The YlxM family DNA-binding protein from Kallipyga posed a problem of mixed chemistry. Its largely helical site put exposed leucines and phenylalanines alongside acidic side chains and polar amides, so a binder had to cover greasy surface without stranding groups that prefer water. The binder here was a 125-residue nanobody.

Target sequence: MDPKIEIGLLLSAYGSLLTDNQEDLMEAYYFNDLSLQEIADNAGISKQAVSDQVRKARTKLRKMEDKVHHVEMVLACQSVIEDLDRTVNELDPENSGRIKALINQLNTILFKERREG

Starting nanobody: QVQLQESGGGLVQAGGSLRLSCAASGRRIYRNLIGWFRQAPGKEREFVAAIIWLEGETKYVDSVKGRFTISRDNSKNTVYLEMNSLKPEDTAVYYCGAINPYILVVIDPEIFDYWGQGTQVTVSS

Predicted structure:
């Protein structure tokens, strides 16, 4: 798996469990396309300190997944939900509204972060 | 709390092009799936295109594949919809919507939490 994709999935699952500073550095590095030096300049700390903080946050995220396996479960469910949605659309696209509503409910239960959690 | 603002709509001749922008603001925008939807008068809002932050994974409704391209500028927290080869049936109010999912799975307007105000696209023959 591409490390950027792996980290993205881990941050979606566990990012709220990091400190705000750790998540800020991870977002800046992995998603805002900032270099370690740019982050260091903005934060007023050394490049090595940024690198250490990013590494520690990445390690923490991986340890959480090693214990919880939430990302693993979500990925295992993804293809099943996609296959279910496709199958429903193929069988009876105009009369499948209730089934599509149930699929949307499953999608929300399994894949949506809680807004006030 | 995510706030969305669309821009870039207008009047264009059939075969022409437009670029829509969805500027997103709020905390942890990178966690959101952002999608474009459209609503013609008297019709329900329908999915057009979506992108998530992971790897830029994209999905399109079949009627726009090959003509529309969704993309993202991470530094500006902005999602773009480049619309080419426009047809009169593309005329609608275009909305961007946001939801905070783990992955891109099933896309339906009923599950989206945040919406912009919309931008009108009119394609004349």
């Amino acid at each position: 798996m591409d490390p950027k994709i792996e980290i993205g999935l881990l941050l979606s699952a566990y990012g709220s469990l990091l400190t705000d500073n750790q998540e800020d550095l991870m977002e800046a590095y992995y998603f805002n396309d900032l270099s370690l030096q740019e982050i260091a300049d903005n934060a007023g700390i050394s490049k090595q300190a940024v690198s250490d903080q990013v590494r520690k946050a990445r390690t923490k995220l991986r340890k959480m997944e090693d214990k919880v396996h939430h990302v693993e479960m979500v990925l295992a469910c993804q293809s099943v939900i996609e296959d279910l949605d496709r199958t429903v659309n193929e069988l009876d696209p105009e009369n499948s509204g209730r089934i599509k509503a149930l699929i949307n409910q499953l999608n929300t239960i399994l894949f949506k972060e809680r807004r006030e959690g | 709390q995510v706030q969305l603002q669309e821009s870039g709509g207008g009047l264009v001749q059939a075969g022409g092009s437009l670029r829509l922008s969805c500027a997103a603001s709020g905390r942890r925008i990178y966690r959101n799936l952002i999608g474009w939807f459209r609503q013609a008068p008297g019709k329900e809002r329908e999915f057009v295109a979506a992108i998530i932050w992971l790897e830029g994974e994209t999905k399109y409704v079949d009627s726009v594949k090959g003509r529309f391209t969704i993309s993202r500028d991470n530094s500006k927290n902005t999602v773009y919809l480049e619309m080419n080869s426009l047809k009169p049936e593309d005329t609608a109010v275009y909305y961007c919507g946001a939801i905070n999912p783990y992955i891109l799975v099933v896309i339906d307007p009923e599950i989206f939490d945040y919406w912009g105000q919309g931008t009108q696209v009119t394609v004349s023959s």

Nothing was measured: all structures and outcomes came from computational prediction. Each variant was compared with the template, the best design up to that point. Residues are numbered sequentially along each chain, not by an antibody scheme.

## Variant 1: Three CDR3 positions

Y102K/I103E/D108H left the nanobody a weaker predicted binder. In the template, Y102 lay against target S12, A13 and F111, I103 against target L9, V74 and Q78, and D108 hydrogen-bonded to target N104. The variant could not be placed reliably, perhaps because two charges had entered a partly hydrophobic patch.

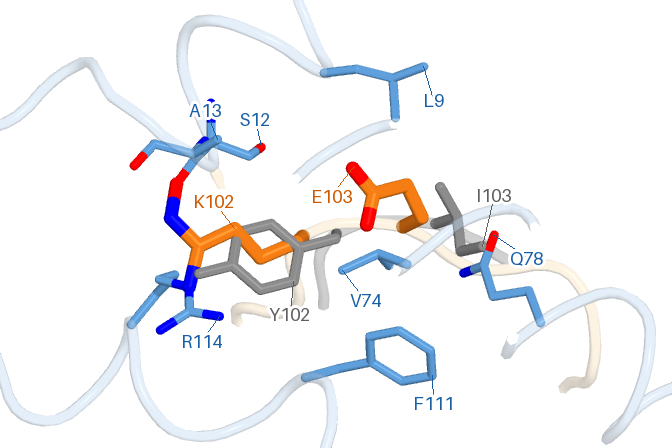
Y102K and I103E, with old side chains in gray, new ones in orange, and target residues including L9 and F111 in blue. Only one of the repeated predictions is pictured each time, with dashes for its possible hydrogen bonds; only those that persist from model to model count as bonds in the text.

## Variant 2: Smaller CDR3 side chains

Modeling suggested that, upon N100A/Y102F/V106G, the binder roughly retained its affinity. N100 had hydrogen-bonded to target E113, Y102 to the target F111 backbone, and V106 had touched target D85. Their successors only grazed the target, though new salt bridges from binder R27 may have compensated. The template stayed.

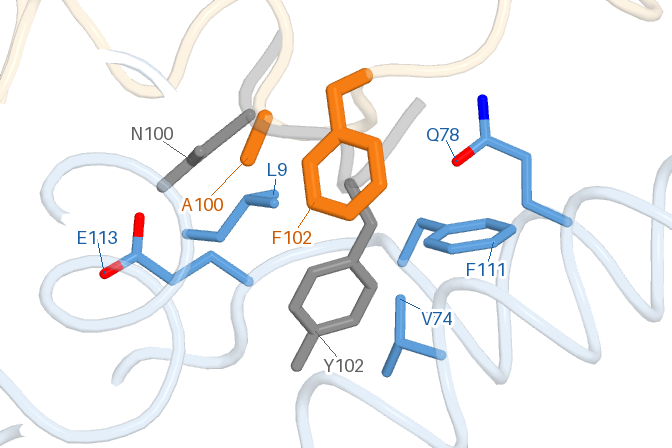
Y102F and N100A near target F111 and E113, with the old binder overlaid on the new pose.

## Variant 3: CDR1 and CDR3

The R27P/Y30H/N100D variant's predicted affinity was lower than the template's, and its pose was uncertain. R27 had formed a salt bridge with target D20, while Y30 had covered target L11, E27 and F31. Proline removed a positive charge, histidine offered a smaller ring, and aspartate may have repelled target E113.

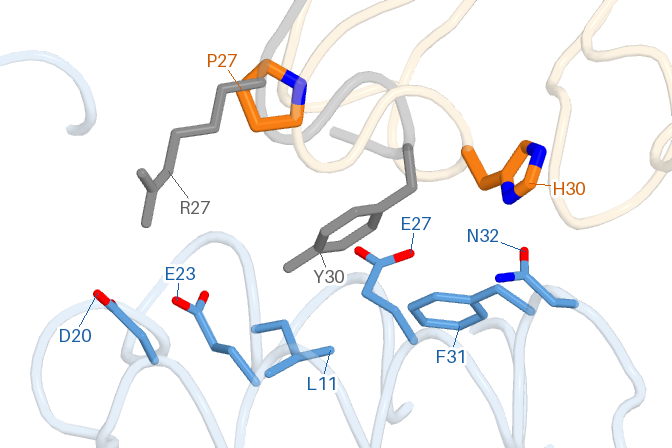
Y30H and R27P near target L11, D20, E27 and F31.

## Variant 4: Phenylalanine and proline

As far as predicted binding went, Y102F/D108P was about neutral, and it was not kept. F102 rested on target L9 and S12. P108 still touched target N104 but lacked aspartate's hydrogen bond, suggesting that this bond was dispensable.

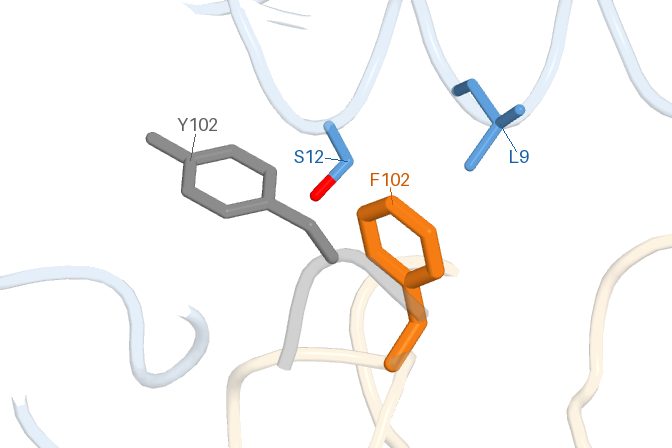
Y102F beside target L9 and S12, with the old binder overlaid on the new pose.

## Variant 5: Proline and valine

R28P/I111V made the nanobody a weaker binder in the model, with no dependable pose. R28 had paired with target D20, E23, D24 and E27, whereas I111 had simply touched target N104. Losing the arginine at that acidic cluster seemed the likelier cause, though it was not tested alone.

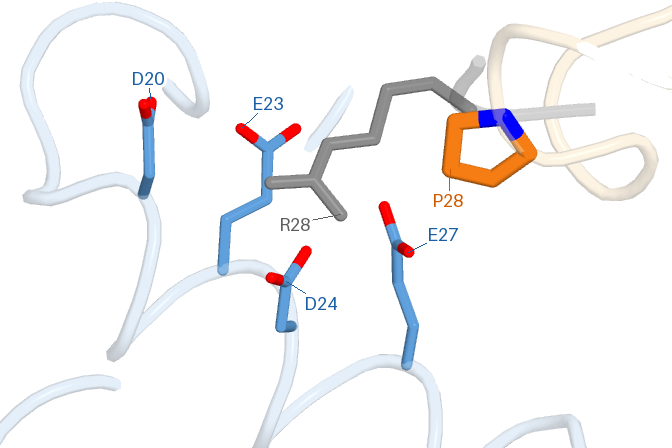
R28P with target D20, E23, D24 and E27.

## Variant 6: CDR2 and CDR3

Upon W53Y/V106E, the binder was predicted to lose affinity. W53 had leaned on target F31, and V106 on target D85. No trustworthy pose emerged, but a smaller ring could have covered less surface, and glutamate risked repelling the target's aspartate.

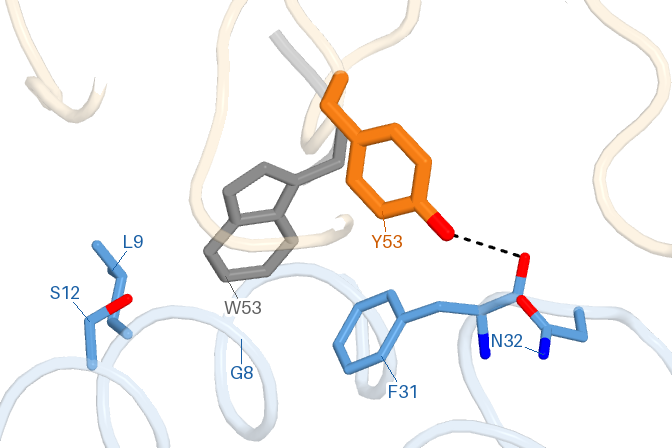
W53Y near target G8, L9 and F31.

## Variant 7: Neighbors in CDR3

The P101G/Y102F variant's computed affinity was higher than the template's. G101, like the proline, only brushed the target, while F102 settled against target L9 and S12. Y102F had already appeared in two neutral variants, so glycine's flexibility may have helped seat the ring. This variant became the template.

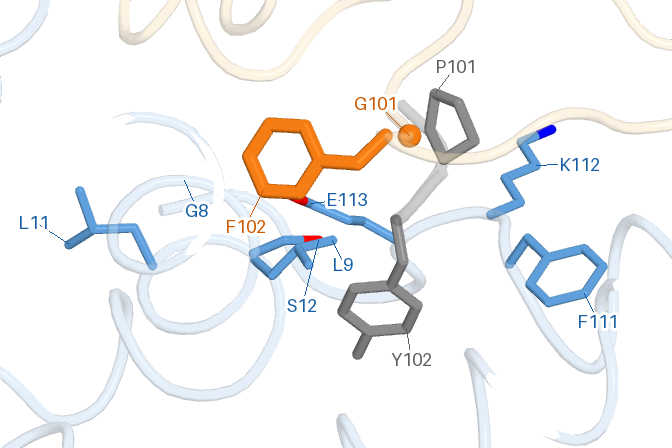
Y102F and P101G near target L9, S12, F111 and E113.

## Variant 8: Larger side chains

For modeled binding, L54F/D108E was roughly neutral. F54 kept leucine's contacts with target G8 and F31 and added L9, while E108 touched target N104 without the earlier hydrogen bond. Gain and loss may have canceled, and the template stayed.

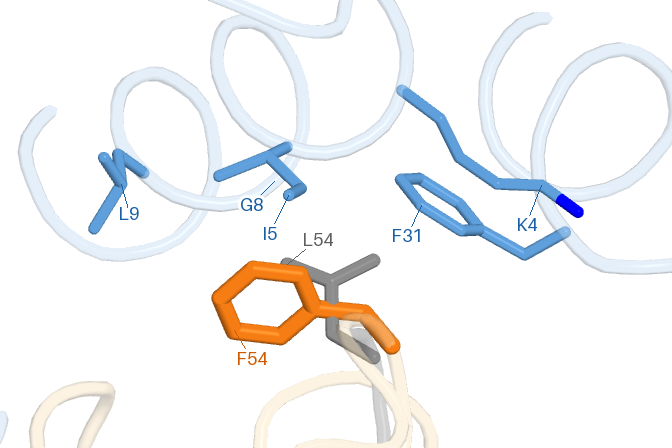
L54F among target G8, L9 and F31.

## Variant 9: All three loops

Y30F/L54R/V106E left a far weaker predicted binder that could not be positioned with confidence. Y30F removed the hydroxyl that had bonded to target E23. L54R put a charge where leucine had met target G8 and F31, and V106E again risked repulsion from target D85.

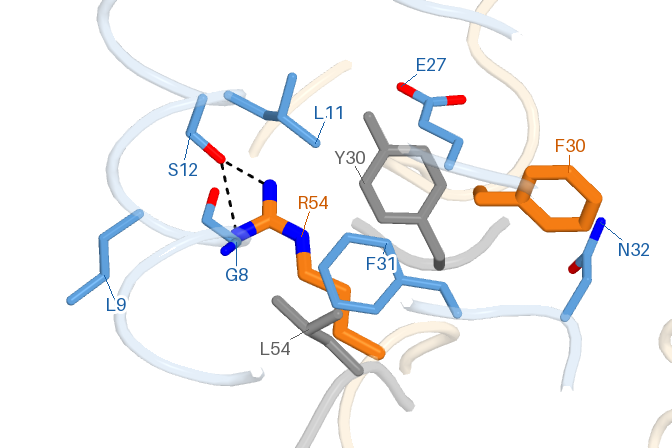
L54R and Y30F near target G8, L11, E27 and F31.

## Variant 10: Lysine and aspartate

Modeling suggested that R31K/L54D cost the binder much of its affinity, and gave no reliable pose. R31 had formed salt bridges with target E23 and E113. Lysine kept the charge but offered fewer hydrogen bonds, and aspartate probably suited leucine's nonpolar spot by target G8 and F31 poorly.

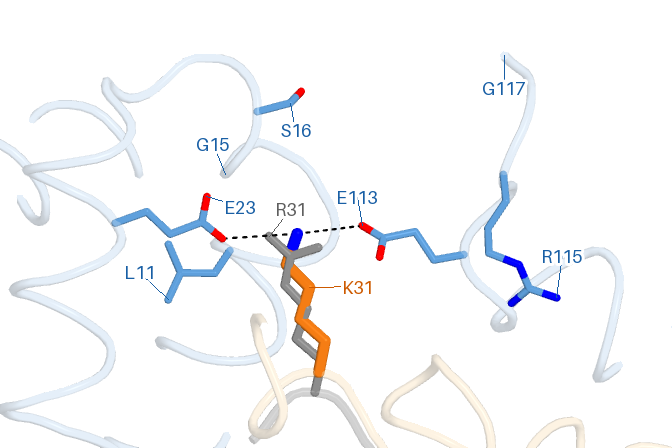
R31K near target E23 and E113.

## Variant 11: Leucine and two asparagines

The I29L/I103N/V106N variant's predicted affinity exceeded the template's. In a shifted pose, binder position 103 traded contact with target Q78 and F111 for a hydrogen bond to N107. Position 106 left target D85 and bonded to the target K100 backbone, while L29 remained marginal. The amides plausibly suited this polar helix face. All three replacements were carried forward.

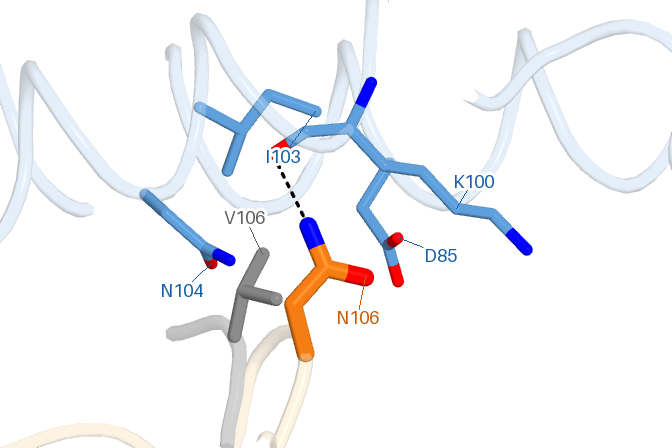
V106N near target D85, K100 and N104.

## Variant 12: Lysine and two glutamines

As for predicted binding, R31K/N103Q/N106Q was strongly detrimental. K31 still touched target S12 and gained a salt bridge to E113, Q103 kept the bond to target N107, and Q106 bonded to target D85 instead of K100. Binder V105 lost target I81, but the contacts did not explain so large a drop.

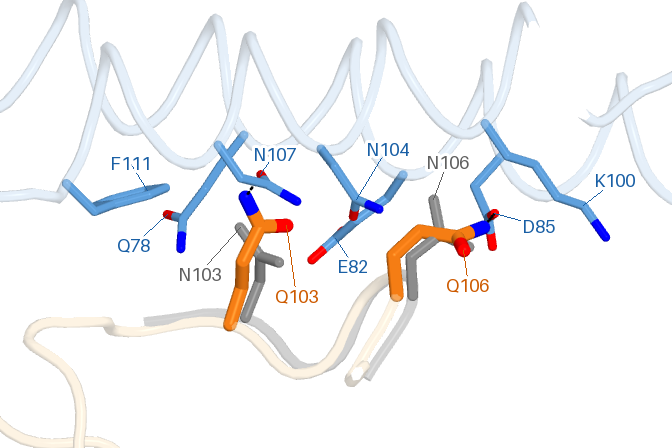
N106Q and N103Q near target D85, K100 and N107.

## Variant 13: Aspartate and two tryptophans

R28D/Y30W/L54W left a much weaker binder in the model, without a credible pose. Aspartate replaced R28's attraction to target E23 with likely repulsion. The tryptophans may have crowded the surface around target G8 and F31, which Y30 and L54 had shared.

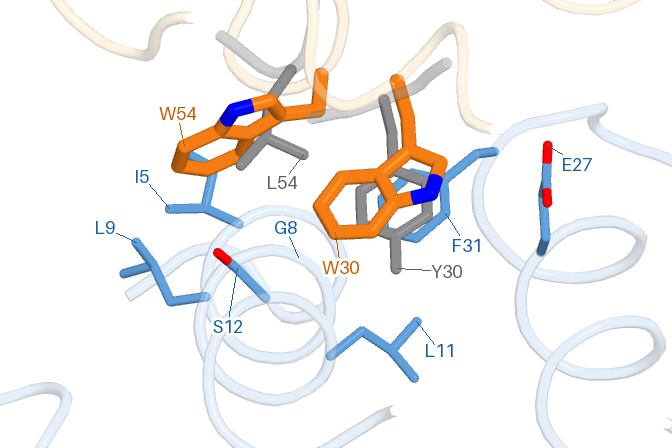
Y30W and L54W near target I5, G8, L11 and F31.

## Variant 14: Three hydroxyls

Upon L54S/N100S/F102Y, modeled affinity fell sharply. S54 kept target F31 but lost leucine's contacts with I5, G8 and L9. Position 100 switched its hydrogen bond from target F111 to E113, and the ring at 102 left target L9, S12 and F111 for N107. Reduced hydrophobic coverage was a plausible cause.

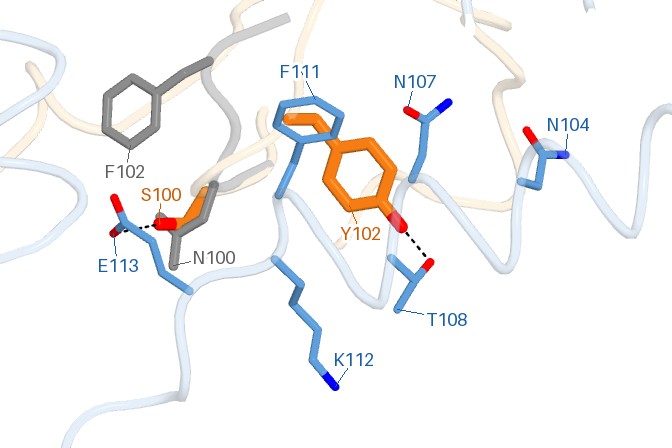
F102Y and N100S near target N107, F111 and E113, with the old binder overlaid on the new pose.

## Variant 15: Tryptophan and asparagine

The L54W/F102N variant's computed affinity was far below the template's, and its placement was unresolved. L54 and F102 had both covered target L9. Asparagine probably could not replace the phenyl ring against target L9 and F111, and tryptophan may have been too bulky.

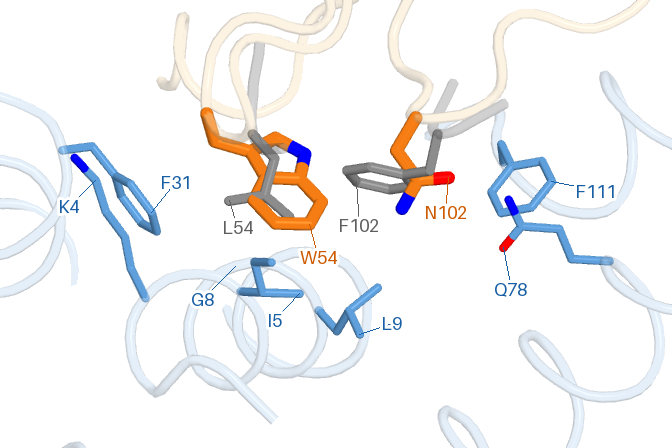
L54W and F102N near target L9, F31 and F111.

## Variant 16: Three tyrosines

For predicted binding, R27Y/R28Y/L29Y was detrimental. The tyrosines found partners, including target D24, F31 and L11, but the arginines' salt bridges to target E23 and D24 vanished, and binder L54 lost target I5 and L9. New packing apparently did not repay those losses.

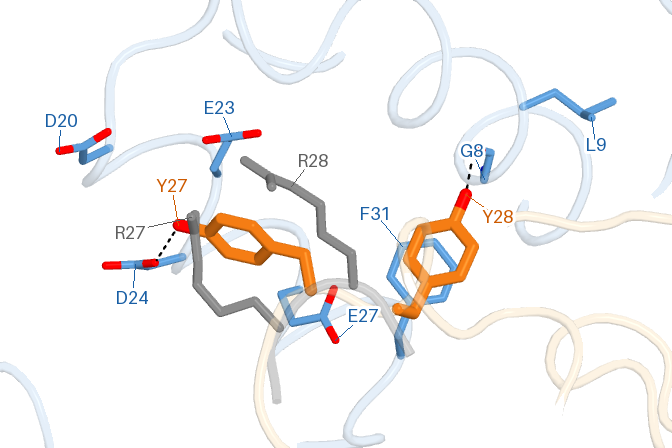
R28Y and R27Y near target E23, D24, E27 and F31.

## Variant 17: Two leucines

W53L/I111L left the nanobody a far stronger predicted binder. W53 no longer had a steady contact in the template, whereas L53 reached target F31. L111 touched target N104 as isoleucine had. Binder L29 also gained target F31, and R31 bonded to the target S12 backbone, so the smaller residue at 53 may have let CDR1 settle closer. Both replacements joined the template.

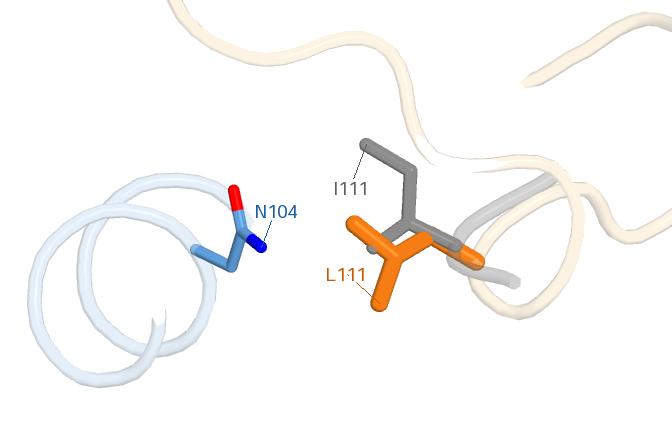
I111L beside target N104.

## Variant 18: Serine and glycine

Modeling suggested that, upon R31S/E55G, the binder lost a great deal of affinity. R31 had hydrogen-bonded to target S12 and the F111 backbone and paired with E113, while serine held no steady contact. G55 only skimmed target I5, where glutamate had rested, and binder L29 and L53 lost target F31. The arginine may have been bracing the surrounding interface.

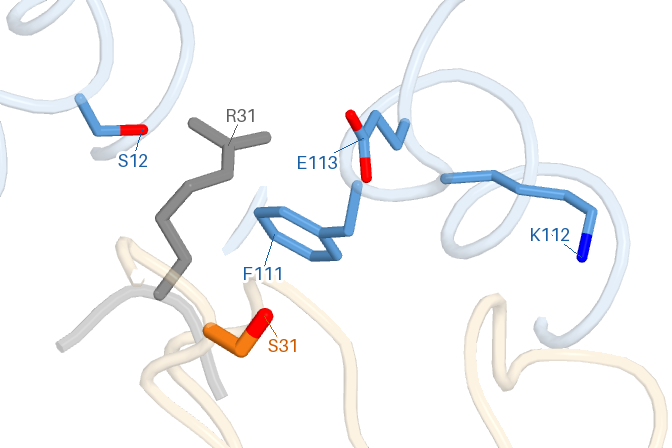
R31S near target S12, F111 and E113.

## What the target wants

The best design was variant 17, predicted to bind far better than the start. It carried I29L/W53L/P101G/Y102F/I103N/V106N/I111L.

Final nanobody: QVQLQESGGGLVQAGGSLRLSCAASGRRLYRNLIGWFRQAPGKEREFVAAIILLEGETKYVDSVKGRFTISRDNSKNTVYLEMNSLKPEDTAVYYCGAINGFNLVNIDPELFDYWGQGTQVTVSS

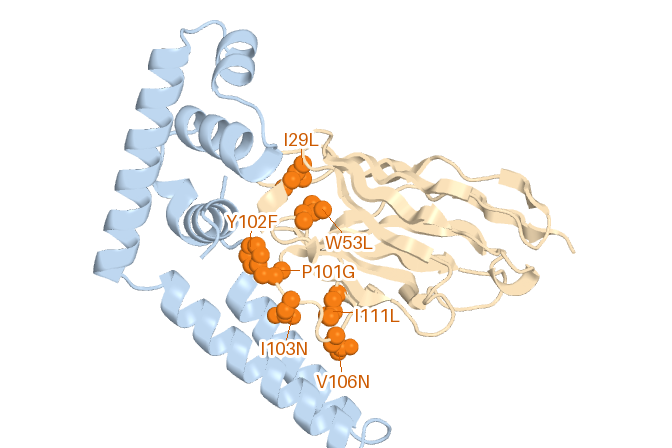
The final complex, with the target in pale blue, the binder in pale orange, and side chains that differ from the start as orange spheres.

Replacements always came in groups, so preferences at single positions remain inferences. The predictions favored a hydrophobic center of moderate bulk: binder L29, Y30, L53, L54 and F102 over target I5, G8, L9, L11, F31 and F111, with glycine at binder position 101. Around it, they favored binder arginines at 27 and 28 facing target D20, E23 and D24, and another at 31 linking target S12, F111 and E113. Short amides at binder positions 103 and 106 suited target N107 and N104, alongside aliphatic contacts from binder V105 and L111.

In the binder, the predictions argued against replacing those arginines, even with lysine at 31, against polar residues or tryptophan at 54, against giving up the ring at 102, and against glutamate or glutamine at 103 and 106.